The target is the LPS-assembly lipoprotein LptE, from Gammaproteobacteria.

Target sequence: MHRHFIHYSSILGITCLLAACGFQLRGTGMAGASIPDAWKNMHLETASPNGEFSRAVTAQLAANGVTWTDREQADFDLVLGPERFEQRSLSVNSEARVAEYELTMSSEFSIADPSRKEIVPPTTVTVVKQMENDPRNATSKESEVRMLQGEMRTELAQQIMRRISFYAASIGPDSSQPDSKPQNSQPATK

Starting nanobody, numbered sequentially along the chain: QVQLQESGGGLVQAGGSLRLSCAASGSTVSDYIMGWYRQAPGKEREFVAGIRYDGSTDYADSVKGRFTISRDNDTVYLQMNSLKPEDTAVYYCAAASFGVKLKEEYVDYWGQGTQVTVSS

Computed backbone of the complex, before any changes:
């Protein structure tokens, strides 16, 4: 008797809390829309709209509520630079052969309004990874570099999405001319 | 690697016309924000006209309505009509891979320049 009553009271209490307050704002599906409606229509400005990096960026923002449109229908333009990739020797073994590489991928982005005024100034995003190398197996190196490039490209797209989401949240849903600049995020790999 | 080569400059009388060309090698022109800068003697280099990836164009106020930028796959053109003595300058082709507009600080590649002289 009391055990069933306690279970019913707990269930009813949880239901009332969900109905009585805006839990949606604290991590529910309603709060999962990280791009406000004022930013939902975007146009991509880039030299390589069909390149792997551009597709990674557009997919990431689309998954977070962005609809990609022609410039006439866009609330904002995402101006996206090319990916840049560097590989440099980090260490050598006792035979003076490369034992470790540092891989760096970077790009730039900005946000502009329909009049081509920069809303978000040019911002650099960077991913750095370390790769160990077996100098006796060059085929393994090439395969690993390609795999890491794919991962780094995805991580750059995620950084761009987070920066846009943070900036959009800091200026409010209706502002096309924000009072504050977005903070530069640190170049970081997770 | 992109290389830019201007041509079509010269001497022309005021009210006349010239057509500048900028041949690009090593890439397709539509992969860049392309445009023209000019520098008169003793003055700073200034923006003249730009054309973006999507073909949209921008002009300096001093040339709007008189100059027209256009492109094909490997060449950018500047049609200059109703030329004035103040249009006298060295004209530079420029290419940038990033930006909202063709800004001098984002130019990746410059041509060597072509002289345009407009006599009164």
């Amino acid at each position: 008797m009391h055990r069933h009553f306690i279970h019913y009271s707990s269930i009813l209490g949880i239901t009332c809390l969900l109905a009585a307050c805006g839990f949606q704002l604290r991590g529910t599906g309603m709060a999962g829309a990280s791009i406000p409606d004022a930013w939902k229509n975007m146009h991509l400005e880039t030299a390589s709209p069909n390149g792997e990096f551009s597709r990674a960026v557009t997919a990431q923002l689309a998954a977070n509520g962005v609809t990609w449109t022609d410039r006439e229908q866009a609330d904002f333009d995402l101006v996206l630079g090319p990916e840049r990739f560097e590989q440099r020797s980090l260490s050598v073994n006792s035979e003076a052969r490369v034992a470790e590489y540092e891989l760096t991928m970077s790009s730039e982005f900005s946000i502009a309004d329909p009049s081509r005024k920069e809303i978000v100034p040019p911002t650099t995003v960077t991913v750095v990874k370390q790769m160990e190398n077996d100098p006796r197996n060059a085929t393994s190196k090439e395969s690993e570099v390609r795999m890491l490039q794919g991962e780094m490209r995805t991580e750059l797209a995620q950084q761009i999405m987070r920066r846009i989401s943070f900036y959009a949240a800091s200026i409010g849903p209706d502002s096309s001319q924000p009072d504050s600049k977005p903070q530069n995020s640190q170049p970081a790999t997770k | 690697q992109v290389q830019l080569q201007e041509s079509g400059g010269g001497l022309v009388q005021a009210g006349g016309s010239l057509r500048l060309s900028c041949a690009a090698s090593g890439s397709t022109v539509s992969d860049y924000i392309m445009g023209w800068y000019r520098q008169a003697p003793g003055k700073e280099r200034e923006f003249v006209a730009g054309i973006r990836y999507d073909g949209s164009t921008d002009y300096a106020d001093s040339v709007k309505g008189r100059f027209t930028i256009s492109r094909d796959n490997d060449t950018v053109y500047l049609q200059m009509n109703s030329l004035k003595p103040e249009d006298t300058a060295v004209y530079y082709c420029a290419a940038a891979s990033f930006g909202v507009k063709l800004k001098e600080e984002y130019v990746d590649y410059w041509g060597q320049g072509t002289q345009v002289t407009v006599s009164s």

The structures and binding effects described here all come from prediction, and none was measured.

The first design made the mutations S56V+F98L+K101S in the binder. S56, in CDR2, had hydrogen-bonded to target R116. In CDR3, F98 had rested on target V79, L80, G81, E108, F109 and P122, while K101 only grazed R116. With these mutations, the binder was predicted to grip the target worse than the starting sequence did. V56 found no lasting partner, L98 kept only V79 and E108, and S101 brushed E45 and R116. The pose shifted, and binder D58 paired with R116. The lost hydrogen bond and reduced packing were both plausible costs, but their effects could not be separated. The starting sequence remained the template.

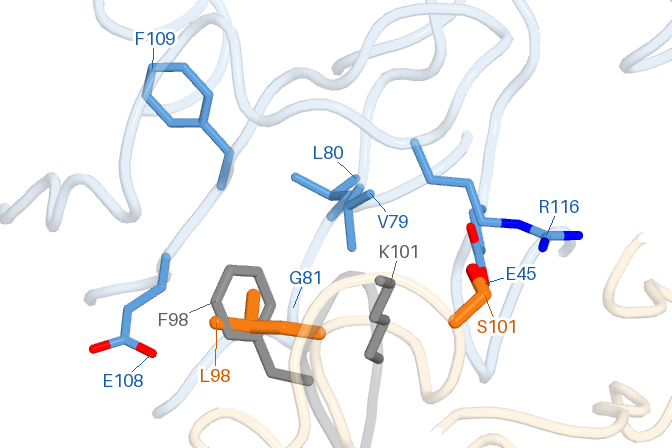
F98L and K101S, with old side chains in gray, new ones in orange and target residues, including E45, V79, E108 and R116, in blue. The close-ups each come from a single predicted structure, whose polar contacts are dashed; the text follows the consensus of the predictions, so the two can differ.

The next design carried Y53W in CDR2, where the tyrosine had lain against target E45, T46 and A47. With Y53W in place, the binder outperformed the template in the prediction. The tryptophan kept those contacts and also reached target V79, although binder S97 came away from target P82. The larger ring probably helped by spanning the gap to the nonpolar valine. This design became the template.

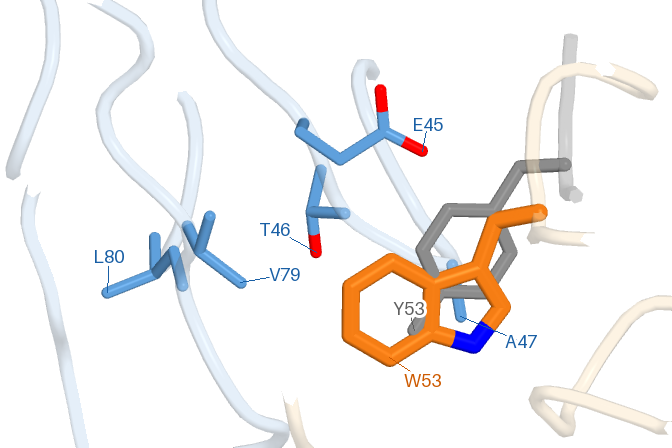
Y53W with target E45, T46, A47, V79 and L80.

F98Y added a hydroxyl to the CDR3 ring that sat on target strand residues V79, L80, E108 and F109 and loop residues G81 and P122. Predicted affinity fell far below that of the template. The tyrosine held on to G81, E108 and P122 but lost the hydrophobic V79, L80 and F109. The site likely had no room or partner for a hydroxyl, so the ring could not settle as before. F98 was kept.

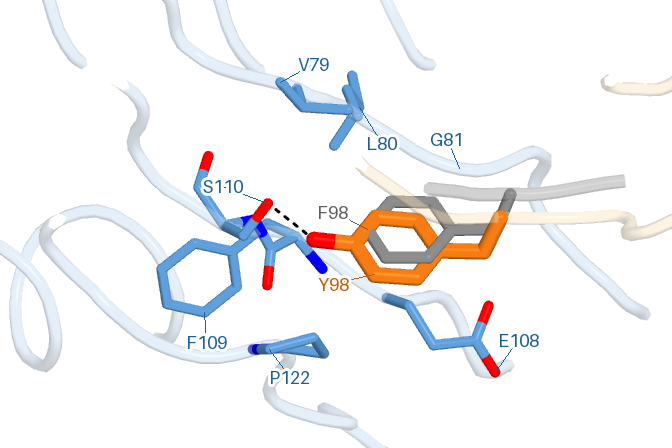
F98Y with target V79, L80, G81, E108, F109 and P122.

G99Y put a large ring on the neighboring CDR3 residue, a glycine that had only skimmed target V79. This binder was predicted to grip the target far worse, and the mutation was dropped. No reliable pose emerged, so there were no new contacts to read. Glycine can adopt backbone angles that are unfavorable for other residues, and the loop may have needed that freedom, or simply the space.

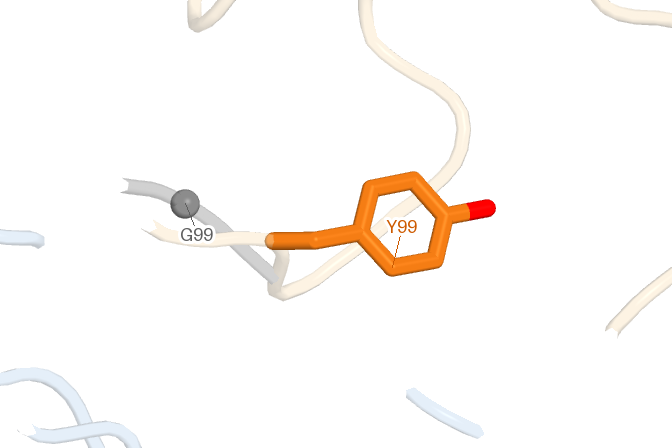
G99Y, with no target residue near enough to be drawn.

F98V replaced the binder's phenylalanine, spread across the target patch from V79 to P122, with a short, branched side chain. With F98V in place, the binder was expected to underperform the template. Valine still touched V79, E108, F109 and P122, but not L80 or G81. Binder Y106 gained a hydrogen bond and packing with target E118, evidently too little to compensate. Valine was probably too small to cover the patch, and it was not kept.

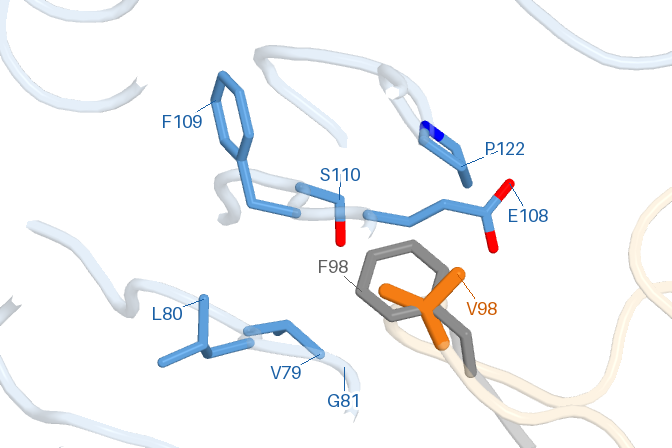
F98V with target V79, L80, G81, E108, F109 and P122.

F98M put a longer, flexible side chain on the same target surface around V79, L80 and F109. Computed affinity was diminished relative to the template, which stayed as it was. Methionine kept most of the phenylalanine's partners, exchanging G81 for S110, and binder Y106 again engaged target E118. The contacts alone did not explain the loss. A rigid, flat ring may fit this surface more closely than a chain that has to be ordered on binding.

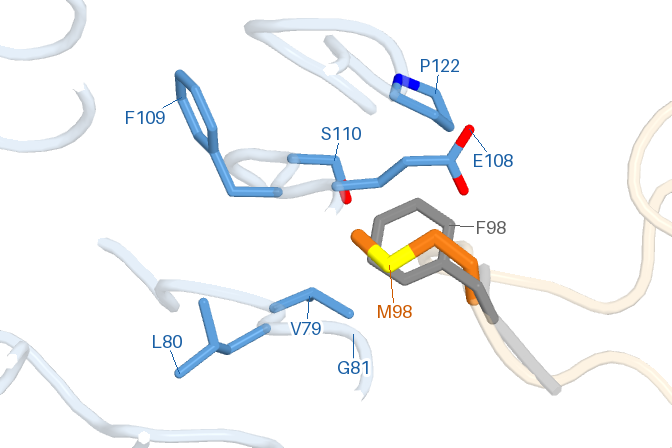
F98M with target V79, L80, E108, F109, S110 and P122.

V100G removed the CDR3 side chain that had nestled against target A112, R116 and E118. With this mutation, the binder's predicted grip was far worse, and V100 was retained. The model could not place the binder with confidence. The valine probably supplied nonpolar contact with the alanine and the aliphatic stems of the two charged residues, and a second consecutive glycine may also have made the loop too mobile.

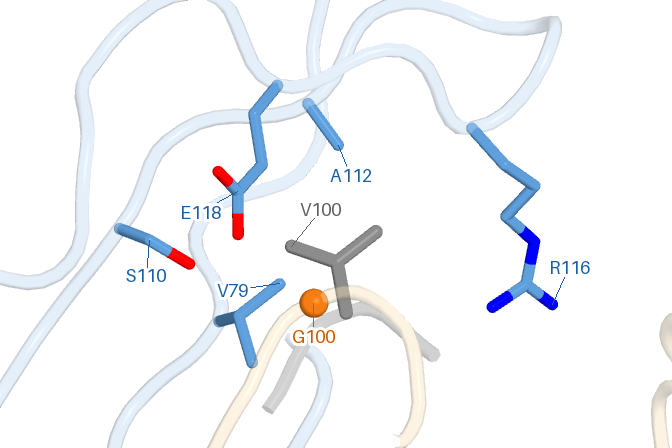
V100G with target V79, S110, A112, R116 and E118.

S56L exchanged the CDR2 serine, hydrogen-bonded to target R116, for a purely nonpolar residue. With S56L in place, the binder fell short of the template in the prediction and was set aside. Leucine made no persistent contact. Binder R52 lost its packing on R116, and W53 lost E45 and V79. New contacts elsewhere, including binder D31 with target A47 and binder V100 with target V79, did not make up for this. Losing the hydrogen bond probably loosened the seating of CDR2.

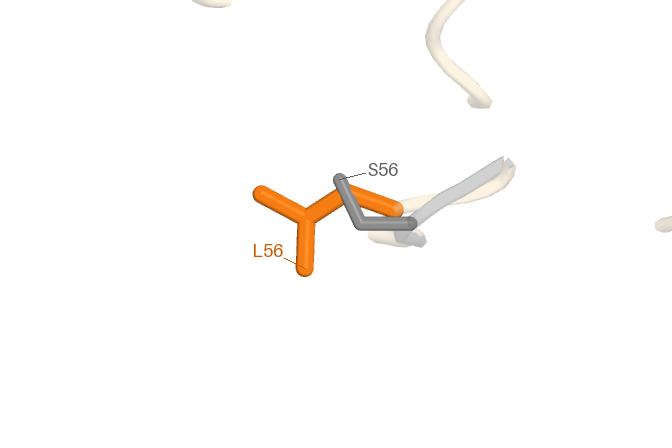
S56L, with the earlier binder superimposed on the new pose and no target residue within drawing range.

Y106P changed a tyrosine late in CDR3 that had leaned on target P122. Predicted affinity dropped sharply from the template's, and the mutation was discarded. No dependable pose was found. Proline restricts the backbone and has no amide hydrogen, so a distorted CDR3 was a plausible cause, beyond the loss of the ring.

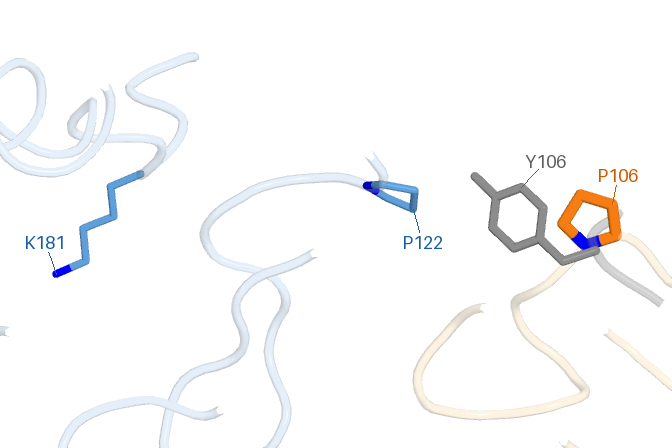
Y106P with target P122 and K181.

Y106E replaced the same tyrosine, and its contact with target P122, with an acidic side chain. This binder was predicted to grip the target about as well as the template, which was left unchanged. The glutamate gave up the packing and sat near the like charge of target E118, with little apparent penalty. That suggested the ring contributed little, and that proline's problem had been its backbone.

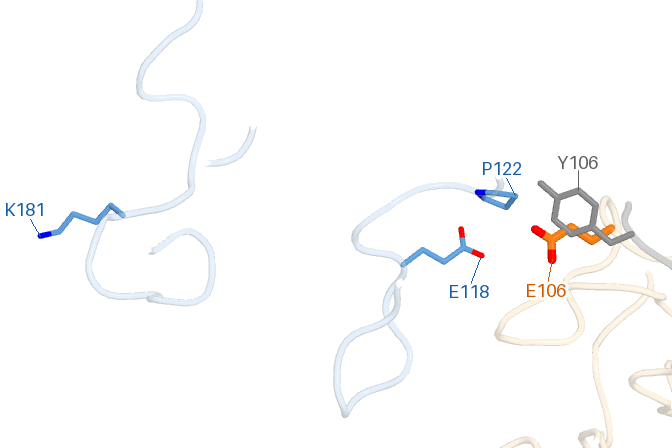
Y106E with target E118, P122 and K181.

G99Y+K103R+Y106R changed three CDR3 residues together. G99 had grazed target V79, K103 had formed a salt bridge with E118, and Y106 had touched P122. With these in place, the binder was predicted to underperform the template by a wide margin, and none was carried forward. Y99 still hardly touched V79, R103 preserved the bridge to E118, and R106 formed a new one with target E108. The contacts looked reasonable, but G99Y had been very damaging alone and was the likeliest cause.

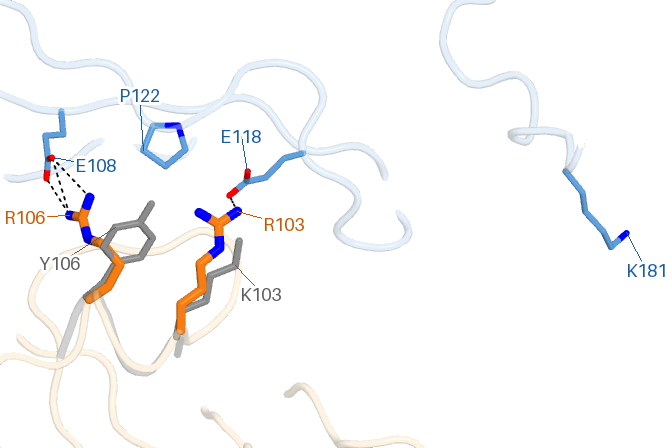
K103R and Y106R with target E108, E118, P122 and K181.

S56R put a long, basic side chain where the binder's serine had hydrogen-bonded to target R116. Modelled affinity declined relative to the template, so the serine stayed. R56 lay against R116 and against R71, on a target helix, bringing positive charges together. Binder D58 gained a salt bridge to R116, but binder W53 lost target V79 and binder V100 lost target A112. Repulsion probably added to the cost of the missing hydrogen bond.

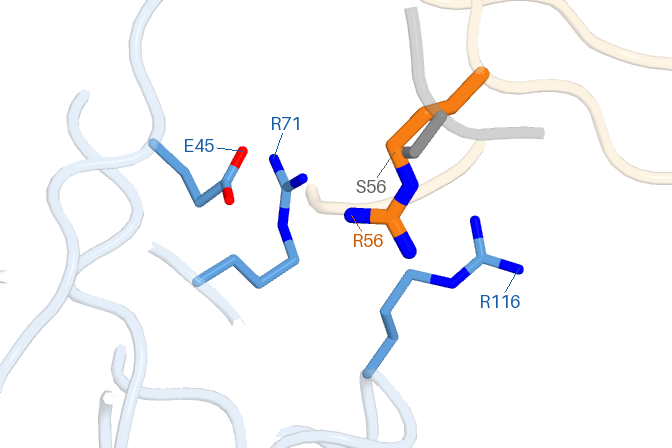
S56R with target E45, R71 and R116.

S56W replaced that serine, the partner of target R116, with a bulky aromatic. With S56W, the binder was expected to grip the target worse, and it was not adopted. The indole packed against R116 without hydrogen-bonding to it. As with leucine, binder R52 lost its packing on R116 and W53 lost E45 and V79. Added bulk seemed a poor substitute for the polar contact.

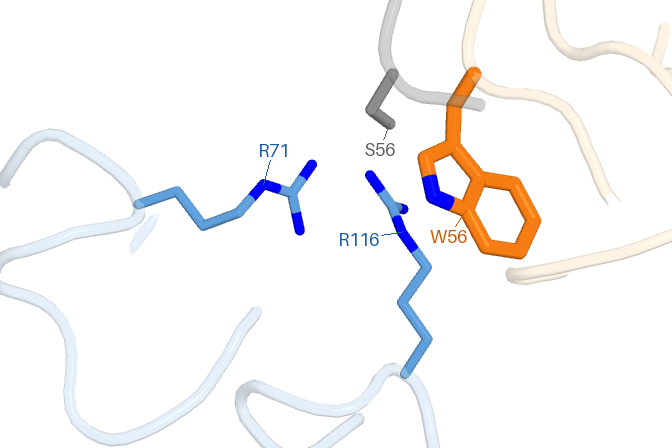
S56W with target R71 and R116.

R52Y altered a CDR2 arginine in mixed surroundings: it had formed a salt bridge with target E45 but also pressed against the positively charged target R116. With R52Y in place, the binder outperformed the template in the prediction. The tyrosine gave up E45 and kept the packing on R116, and binder K101 now packed on R116 as well. Relieving the repulsion, while offering a ring that suits an arginine neighbor, was probably worth more than the salt bridge. This design became the template.

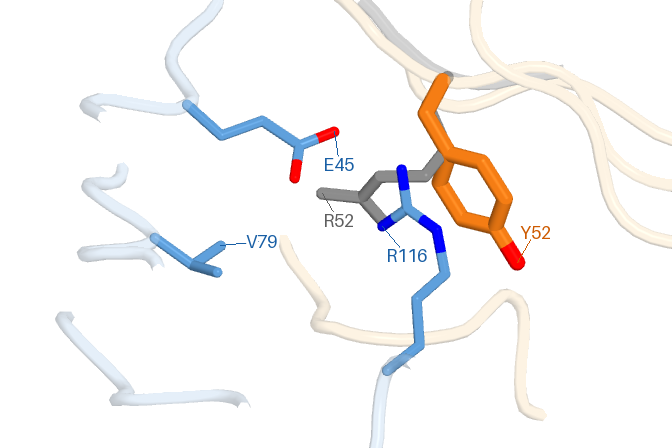
R52Y with target E45, V79 and R116.

V29T+S56Q+Y106R touched all three CDRs. V29, in CDR1, had made no lasting contact, S56 had hydrogen-bonded to target R116, and Y106 by now only brushed target E118 and P122. Predicted affinity improved over the template, and all three mutations were carried forward. T29 also stayed clear of the target. Q56 hydrogen-bonded to both R116 and R71 and packed on R71, while R106 formed a salt bridge with E108. Binder F98 lost a contact with target S110. A neutral amide suits a pair of arginines, as a basic residue suits a glutamate, but the gain could not be assigned to any one mutation.

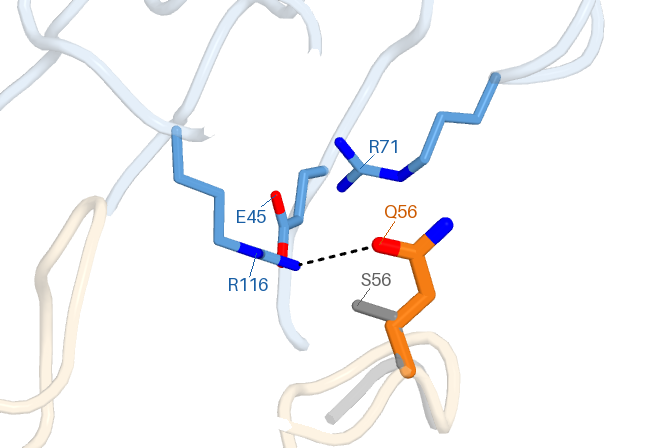
S56Q with target E45, R71 and R116.

K103R, this time alone, changed the CDR3 lysine that paired with target E118. The binder's predicted grip was about the same, and the template kept its lysine. Arginine maintained the salt bridge, and binder S97 picked up a hydrogen bond to target R84 with no evident benefit. Either positive side chain appeared to serve here.

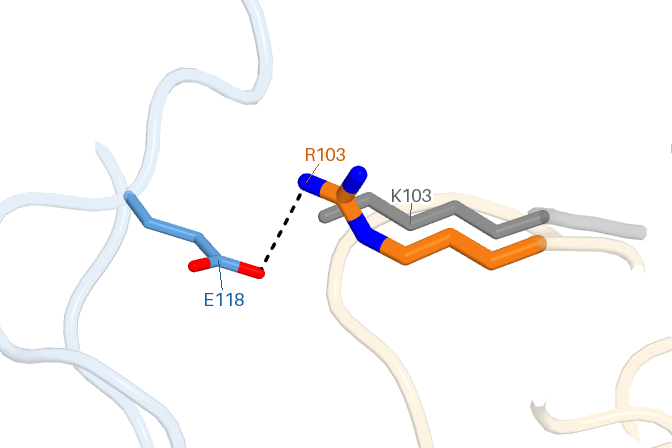
K103R with target E118.

F98L, also on its own, replaced the binder's ring on target V79, L80, G81, E108, F109 and P122. With F98L in place, the binder was predicted to fall far behind the template, and the mutation was rejected. No trustworthy pose was obtained. Like valine and methionine, leucine is hydrophobic but has no flat face, so shape probably mattered as well as hydrophobicity.

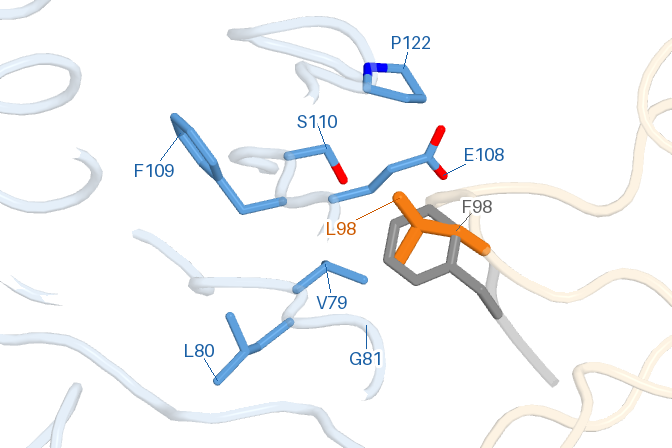
F98L with target V79, L80, G81, E108, F109 and P122.

The best design overall carried V29T+R52Y+Y53W+S56Q+Y106R. It was predicted to bind far better than the starting nanobody, with a confidently modelled interface.

Final sequence: QVQLQESGGGLVQAGGSLRLSCAASGSTTSDYIMGWYRQAPGKEREFVAGIYWDGQTDYADSVKGRFTISRDNDTVYLQMNSLKPEDTAVYYCAAASFGVKLKEERVDYWGQGTQVTVSS

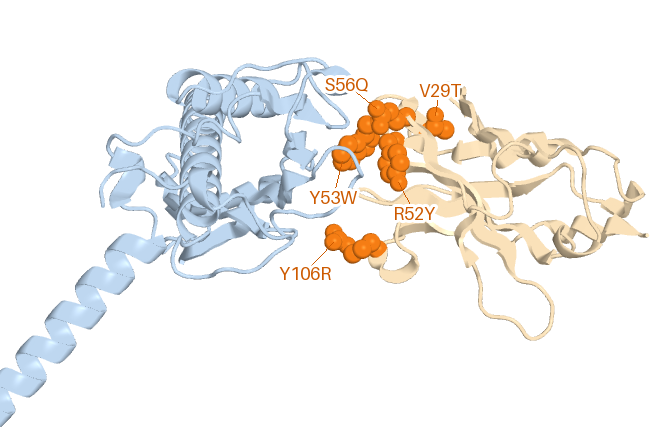
The final complex, with the target in pale blue, the binder in pale orange and side chains that differ from the start as orange spheres.

For this face of LptE, the predictions favored a CDR3 anchored by phenylalanine at binder position 98, on the target patch around V79, L80 and F109. Tyrosine, valine, methionine and leucine all fared worse there. They also favored keeping G99 rather than a bulky residue, and V100 against target A112, R116 and E118. Lysine or arginine at binder 103 paired equally well with target E118. Binder position 106 was more forgiving, though not of proline, and arginine there reached target E108, a benefit never tested alone.

In CDR2, the predictions favored aromatic residues: tryptophan at 53, stretching from target E45 to V79, and tyrosine at 52, against target R116. Binder position 56 did best with a neutral hydrogen-bonding side chain, serine or, in the final combination, glutamine, which reached both target R71 and R116. The changes to avoid were nonpolar or bulky aromatic residues at 56, positive charge at 52 or 56 beside the target's arginines, and anything likely to disturb the shape of CDR3.